# Side-chain replacements in a nanobody designed against an IrrE N-terminal-like protein

The target was an IrrE N-terminal-like domain-containing protein from Actinomycetes.

Target sequence: MFNPWRRLRELDHVELTWAVMPGVLGLTDGRRRILLHPHQSQAQRRSTLAHELAHLELRHGPGGSAGEERDACALAATWLVPLDRLVDAARWARSMQELADELWVDVDTVETRLAILTEPERAELVRVCAEVDVP

Starting nanobody, numbered sequentially: QLQLQESGPGLVKPSETLSLTCTVSGGSPLIFLFSWGWIRQPPGKGLEWIGHIDHRGTTNYEPSLENRVTISVDTSKNQFSLKLSSVTAADTAVYYCARLDDGGDIDHRGQGTLVTVSS

Modelled complex:
């Protein structure tokens, strides 16, 4: 299972710094530095770190475009929320917040993962949700 | 338990727009992955398909109604809606909202709401 803290440790040249930053939870220069806001939950920290690592993976420079942010969000959501984990959580969760809590990510990450489902992935989730909803 | 509830005015004047909302509750929070549809039953007649909207927002309407019908989704409210413009007495019916399964069949339906078109 993807672990953003382990992935960060595997990148020998990348330094994490904790910084209070107005209006943002994370930043990267696209090469060597990741900044994380210290005042966020563990689920948010995991999600924010994965997002910044996705910028590095996609080789985005500093000050990215809306398209680069969308692509980084999508890649991070794919790493954090594999389909089998999403299917298992969907059997039990009764709200978006419960789904995010079970997956240990923020709600935005879950919403992103749902927005990028392939058609086979969507069909699997529909089938599972329909099974749970049958009286 | 999954519940679908129709709401809206029960009486609509001819030439005006019929507007209904279906509120989805009690089931999986992943309602946006399904297709949602509307059907109706005029007095003394069988069920008539009005149309549906899929997870991508693509709509498919009954050809005879397509110039008058709009189906839309409000994901923030777990709702979807029907608007049928330029109504006549022929549009008097019990209207049902429905969830469609992956194969396109209805797997859940609301209890229905009577809409009467009358002066």
């Amino acid at each position: 299972m993807f672990n953003p803290w382990r992935r960060l440790r595997e990148l020998d040249h990348v330094e994490l710094t904790w910084a209070v930053m107005p209006g943002v939870l994370g930043l990267t220069d696209g090469r060597r530095r990741i900044l994380l806001h210290p005042h966020q939950s563990q689920a948010q920290r995991r999600s924010t770190l994965a997002h910044e690592l996705a910028h590095l993976e996609l080789r985005h420079g500093p000050g990215g475009s809306a398209g680069e942010e969308r692509d980084a969000c999508a890649l991070a959501a794919t790493w954090l929320v594999p389909l089998d984990r999403l299917v298992d959580a969907a059997r039990w969760a009764r709200s978006m917040q419960e789904l995010a809590d079970e997956l240990w990510v923020d709600v935005d990450t879950v919403e992103t993962r749902l927005a990028i489902l392939t058609e086979p992935e969507r069909a699997e989730l529909v089938r599972v949700c329909a099974e749970v909803d049958v009286p | 338990q999954l519940q679908l509830q129709e709401s809206g005015p029960g009486l609509v004047k001819p030439s005006e727009t019929l507007s209904l909302t279906c509120t989805v509750s009690g089931g999986s929070p992943l309602i946006f992955l399904f297709s949602w549809g509307w059907i109706r039953q005029p007095p003394g007649k069988g069920l008539e398909w009005i149309g549906h909207i899929d997870h991508r927002g693509t709509t498919n309407y009954e050809p005879s109604l397509e110039n008058r019908v709009t189906i839309s989704v409000d994901t923030s409210k777990n709702q979807f809606s029907l608007k049928l413009s330029s109504v006549t007495a022929a549009d008097t019916a019990v209207y049902y909202c429905a969830r469609l399964d992956d194969g396109g069949d209805i797997d859940h339906r609301g209890q229905g709401t009577l809409v009467t078109v009358s002066s």

All structures, and all gains or losses in binding, are computational estimates rather than measurements.

## CDR2 and the target's Glu119 and Arg122

Round 1 assessed His55Glu, and predicted binding was weaker than that of the starting design. In CDR2, His55 had hydrogen-bonded to the target's helical Glu119 and Arg122 and rested against the arginine. The variant could not be placed reliably. A carboxylate might suit the arginine but would probably repel the glutamate, whereas histidine can partner both. His55 was kept.

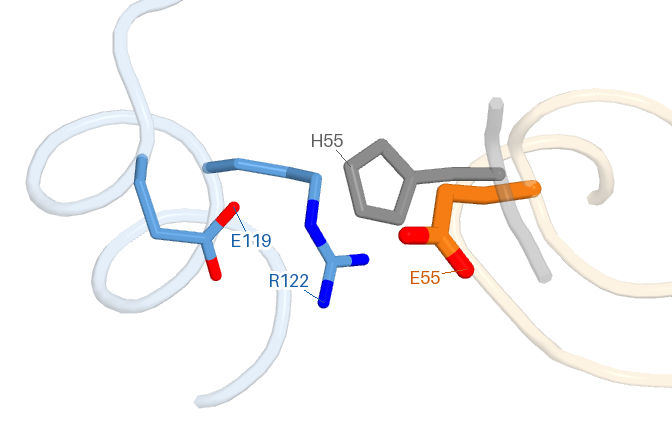
His55Glu beside target Glu119 and Arg122, with the old side chain gray, the new one orange and target residues blue. The close-ups each come from a single predicted structure, whose polar contacts are dashed; the text counts only contacts that most of the models share.

## CDR1 and the target's helices

Bearing Leu30Asn in round 2, the nanobody was predicted to bind more strongly. Leu30 in CDR1 had touched target Leu114 and Cys129, while Asn30 hydrogen-bonded to target Asp133. Its neighbours adjusted: Ser28 moved from target Cys129 to Ser95, Pro29 exchanged target Ala93 and Arg94 for Leu114, and Phe32 reached target Met96. The gain may therefore have reflected how the whole loop settled. This variant became the working design.

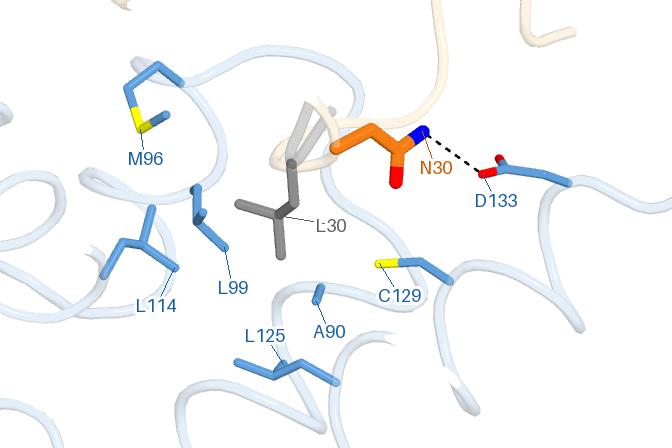
Leu30Asn among target residues including Leu114, Cys129 and Asp133.

Round 3 examined Phe34Pro, and the prediction was a large loss of binding. The ring of Phe34 had covered target Val126 and Cys129, and no dependable complex emerged without it. Proline offers less nonpolar surface and constrains the backbone, either of which could account for the loss. Phe34 stayed.

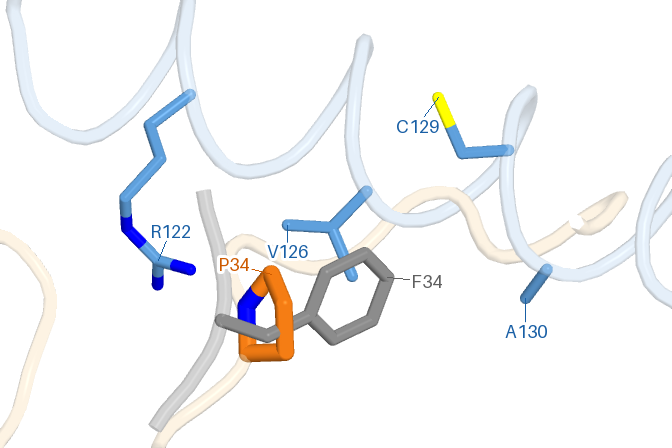
Phe34Pro overlaid on the earlier pose, near target Val126 and Cys129.

By the model's reckoning, Leu33Met in round 4 gave a far weaker binder than the working design. Leu33 had lain against target Leu125 while its backbone hydrogen-bonded to target Arg122. The variant's placement was uncertain. Since methionine is also hydrophobic and has the same backbone, the branched shape of leucine probably mattered, and leucine was retained.

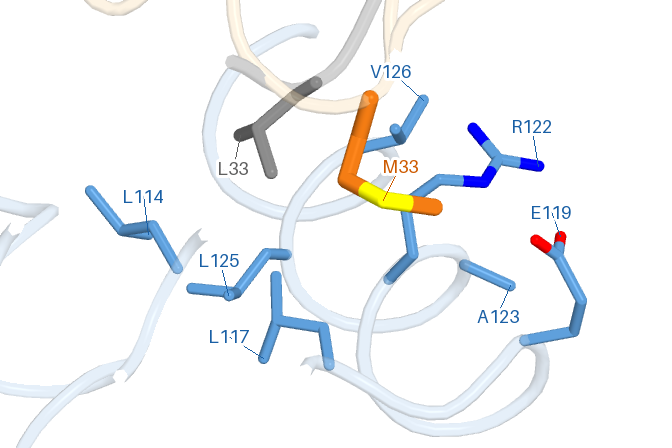
Leu33Met overlaid on the earlier pose, near target Leu117, Arg122 and Leu125.

When Ser28Arg+Asn30Asp was introduced in round 5, much looser binding was predicted. Ser28 had touched target Ser95, and Asn30 had hydrogen-bonded to target Asp133. No convincing binding mode was found for the variant. Asp30 might have repelled target Asp133, and Arg28 target Arg94, but the two effects could not be separated. Neither replacement was kept.

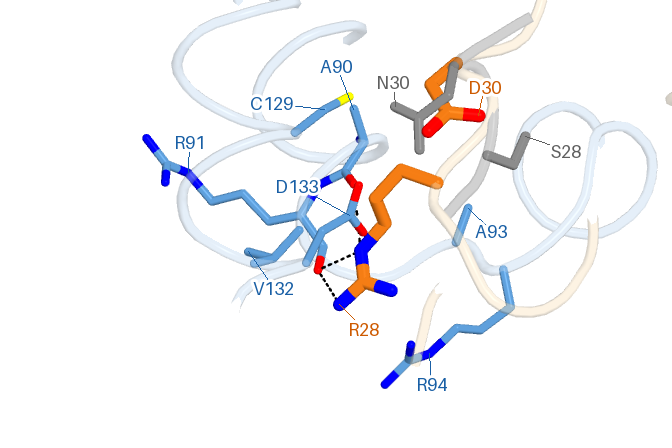
Ser28Arg+Asn30Asp among target residues including Arg91, Arg94 and Asp133.

The variant assessed in round 6 was Pro29Leu, whose computed binding was far weaker than that of the working design. Pro29 had nestled against target Leu114 and Cys129, and the variant lacked a well-defined position. Leucine should suit such nonpolar partners, so proline's compactness or its restraint of the loop seemed important. Pro29 remained.

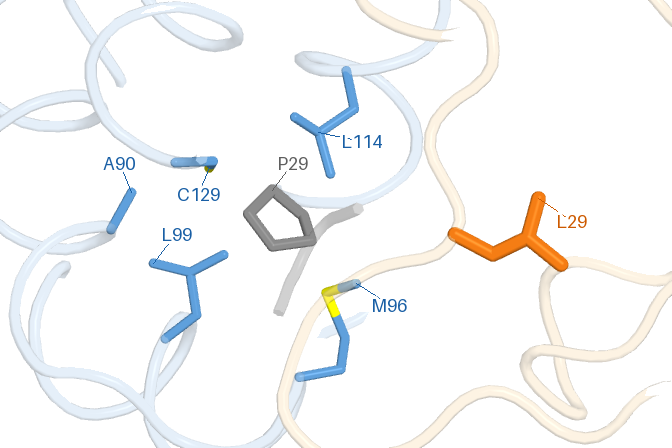
Pro29Leu superposed on the earlier pose, near target Leu114 and Cys129.

## CDR1 and CDR3

With Ser28Phe+His108Ile in round 7, the nanobody was predicted to bind more tightly. Where Ser28 had touched target Ser95, Phe28 lay in a hydrophobic patch of target Ala90, Leu99, Leu114, Leu125 and Cys129. In CDR3, His108 had contacted target Asp133 and hydrogen-bonded to its backbone. Ile108 instead met target Val134, as did the neighbouring Asp107.

Pro29 also moved from target Leu114 to Met96, Phe32 left target Met96, and Asn30 lost its hydrogen bond to target Asp133. Burial of nonpolar surface plausibly outweighed the lost bonds, although this round could not divide the credit. Both replacements entered the working design.

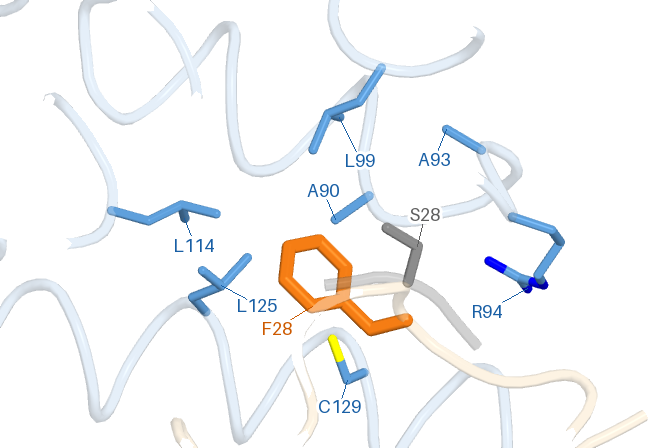
Ser28Phe with target Ala90, Leu99, Leu114, Leu125 and Cys129.

Round 8 tested the reversion Asn30Leu, which was predicted to reduce binding sharply. Asn30 by then touched only target Leu114, while leucine touched both that residue and target Met96. These contacts did not explain the loss, but the preference for asparagine had evidently outlasted its hydrogen bond. Asn30 was kept.

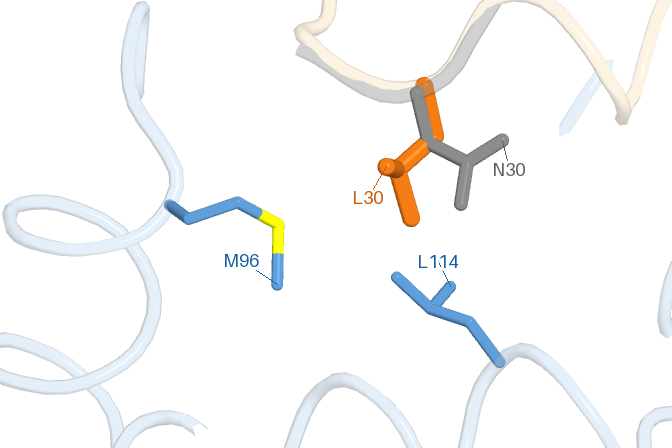
Asn30Leu beside target Met96 and Leu114.

The model rated Arg99Leu, in round 9, a much weaker binder than the working design. Arg99 in CDR3 had leaned on target Asp133 and formed a salt bridge with it. Leucine cannot pair with a carboxylate, which may be why no reliable complex was obtained. The replacement was dropped.

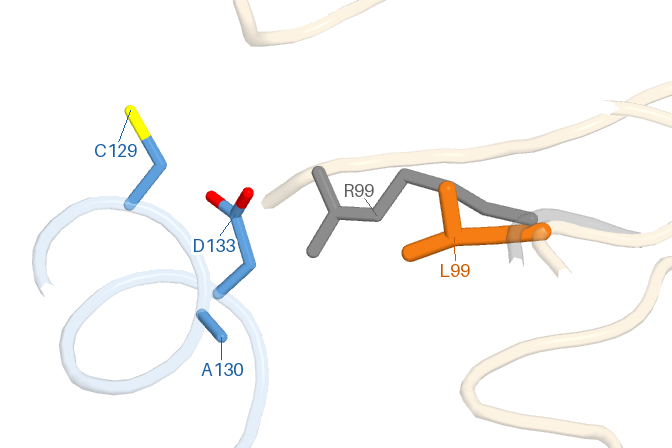
Arg99Leu overlaid on the earlier pose, near target Cys129, Ala130 and Asp133.

Introducing Arg99Asn in round 10 gave far looser predicted binding. The nanobody's position was again unresolved. Asparagine can donate hydrogen bonds but is short and neutral, so polarity alone apparently could not replace the salt bridge to target Asp133. Arg99 stayed.

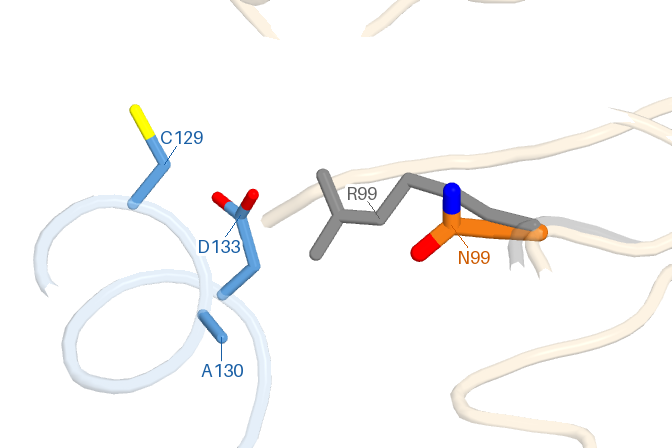
Arg99Asn superposed on the earlier pose, near target Cys129, Ala130 and Asp133.

Round 11 assessed Arg99Tyr, and modelled binding fell far below that of the working design. Tyrosine offers more reach and a hydroxyl, but presumably lacked the charge needed opposite target Asp133. The variant had no trustworthy placement and was set aside.

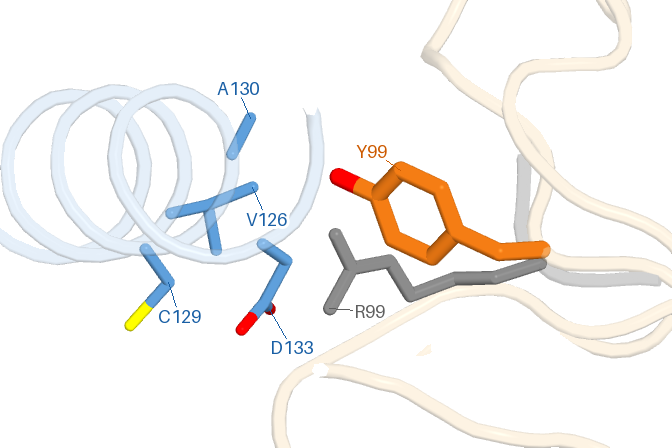
Arg99Tyr laid onto the earlier pose, near target Val126, Cys129 and Asp133.

Carrying Phe28Val in round 12, the nanobody was expected to bind much less strongly. Its pose shifted, and Val28 reached only target Ala90 and Ala93, losing the patch's leucines and cysteine. With Ile108 still present, this showed that Phe28 mattered in itself, probably because a small hydrophobic group could not span the patch. Phe28 was retained.

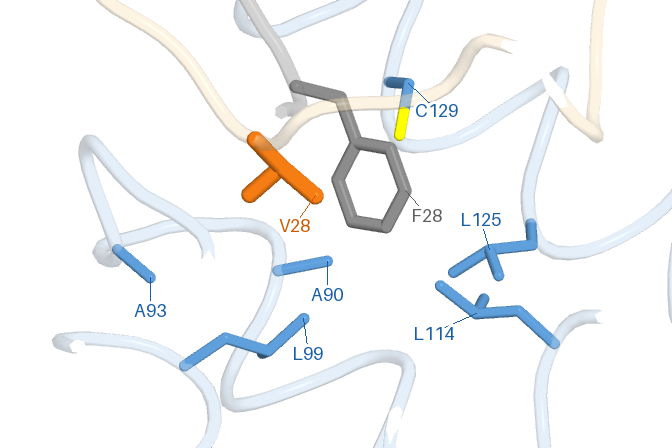
Phe28Val among target residues including Ala90, Ala93, Leu99 and Leu114.

For Arg99Trp in round 13, the prediction was a steep drop in binding. No clear binding mode emerged, suggesting that even a large ring with a hydrogen-bond donor could not make up for the ion pair with target Asp133. The working design was unchanged.

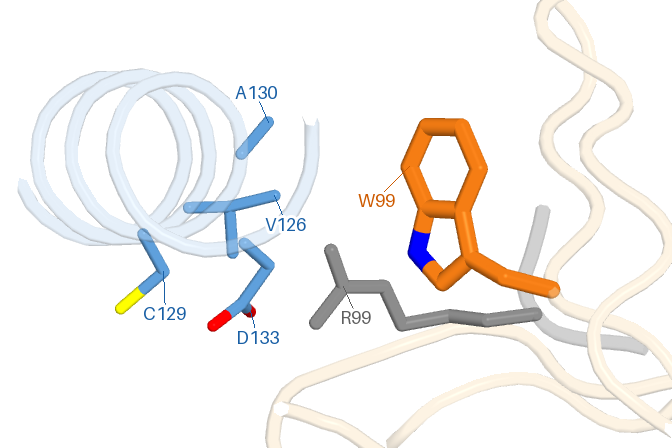
Arg99Trp overlaid on the earlier pose, near target Val126, Cys129 and Asp133.

## Positions across the three CDRs

By the model's estimate, Phe32Asn in round 14 made a stronger binder than the working design. Neither side chain at this CDR1 position held a persistent contact with the target, so contacts did not explain the gain. A polar residue may simply have suited the loop better. Asn32 was carried forward.

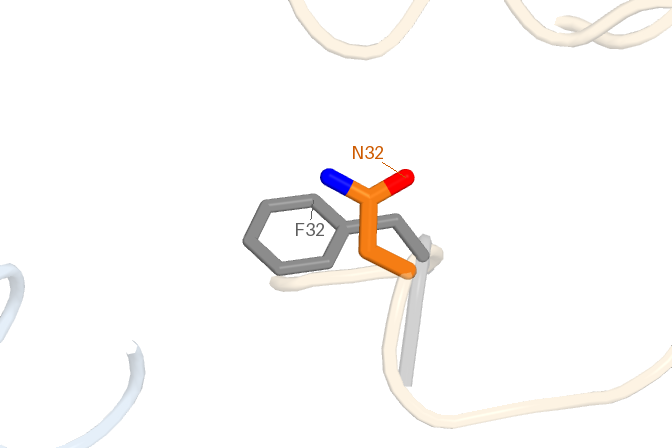
Phe32Asn, with no target residue near enough to be drawn.

When His55Arg was introduced in round 15, computed binding became much looser. Arg55 formed a salt bridge with target Glu119 and still touched target Arg122, but a close approach of like charges replaced the hydrogen bond there. Pro29 also lost contact with target Arg94. Together with round 1, this suggested that either charge conflicts with one member of the target's oppositely charged pair. His55 remained.

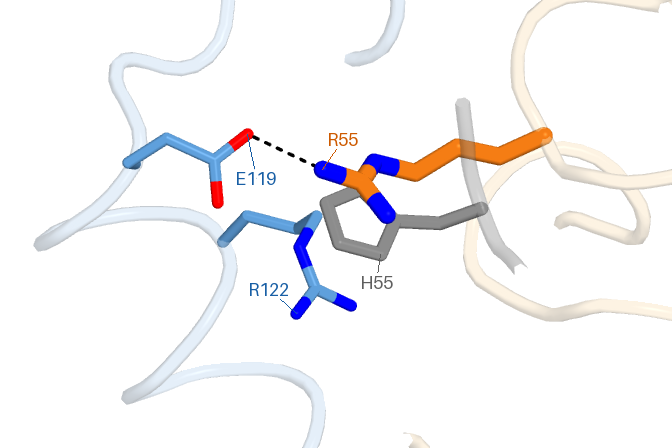
His55Arg beside target Glu119 and Arg122.

Round 16 assessed the reversion Phe28Ser, whose predicted binding was far weaker than that of the working design. The variant could not be positioned with confidence. Small, polar serine presumably left uncovered the target's hydrophobic patch around Leu99, Leu114 and Leu125, consistent with the valine result. Phe28 stayed.

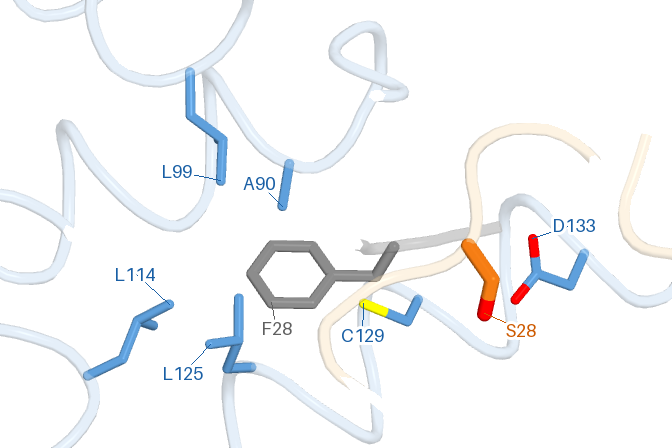
Phe28Ser superposed on the earlier pose, near target Leu99, Leu114 and Leu125.

Bearing Arg99His in round 17, the nanobody was predicted to bind far less strongly. Its placement was uncertain. Histidine is shorter than arginine and mostly uncharged at neutral pH, so it probably could not sustain the salt bridge to target Asp133. Arg99 was kept.

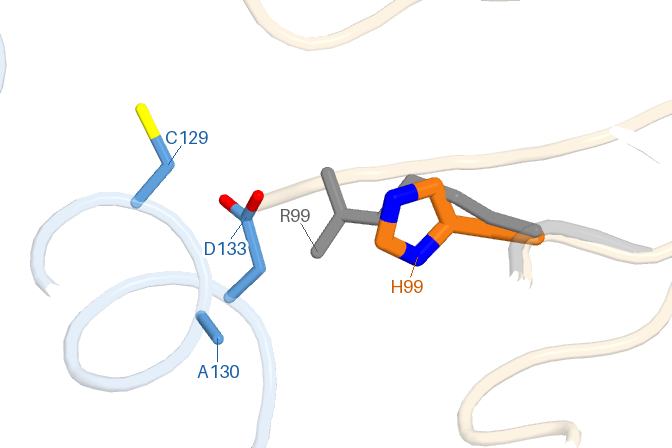
Arg99His laid onto the earlier pose, near target Cys129, Ala130 and Asp133.

Round 18 examined Pro29Ser+Arg56Gln, and the prediction was greatly reduced binding. Pro29 had lain along target Arg94, Ser95, Met96 and Leu99, whereas Ser29 made no lasting contact. In CDR2, neither Arg56 nor Gln56 consistently engaged the target. Loss of proline was thus the likelier cause, though the pairing left this unproven. Both replacements were discarded.

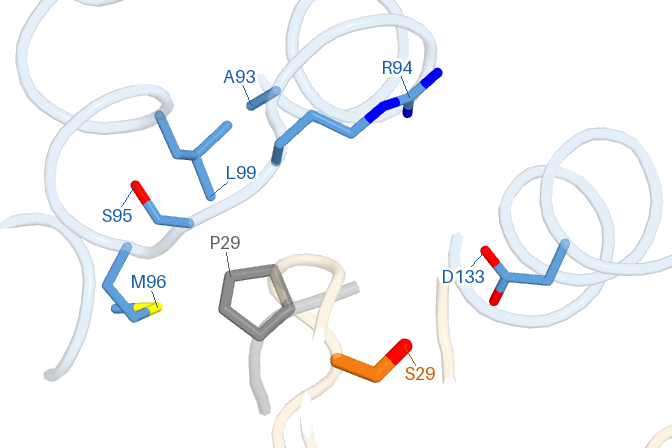
Pro29Ser among target residues including Arg94, Ser95, Met96 and Leu99.

## The interface as a whole

The best design, reached in round 14, carried Ser28Phe+Leu30Asn+Phe32Asn+His108Ile. It was predicted to bind far better than the starting nanobody, with moderate confidence in the modelled interface.

Final sequence: QLQLQESGPGLVKPSETLSLTCTVSGGFPNINLFSWGWIRQPPGKGLEWIGHIDHRGTTNYEPSLENRVTISVDTSKNQFSLKLSSVTAADTAVYYCARLDDGGDIDIRGQGTLVTVSS

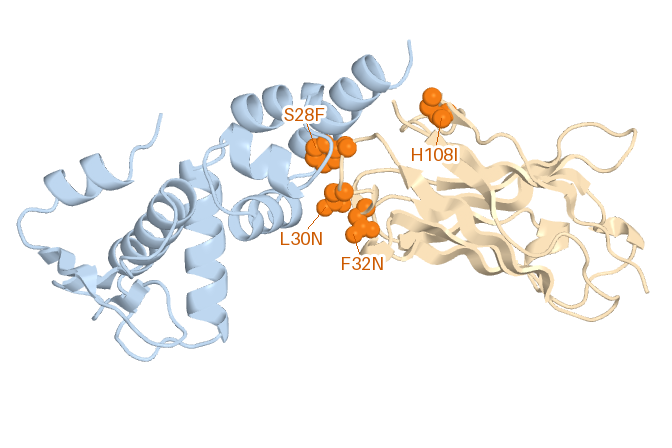
The final complex, with the target pale blue, the nanobody pale orange and side chains that differ from the start as orange spheres.

The predictions favored a binder whose CDR1 covered the target's nonpolar surface: a large aromatic residue at 28 for the leucine-rich patch, proline at 29 along the adjoining target loop, leucine at 33 against target Leu125, and phenylalanine at 34 over target Val126 and Cys129. Asparagine was preferred to the original hydrophobic residues at 30 and 32, for reasons the contacts left open.

Among polar contacts, they favored arginine at 99 opposite target Asp133 and histidine at 55 beside target Glu119 and Arg122. The salt bridge from Asp102 to target Arg122 went untested, and Ile108, against target Val134, was never tested alone. The predictions argued against shrinking residue 28, replacing Pro29, putting methionine at 33 or proline at 34, placing either full charge at 55, and removing the positive charge at 99.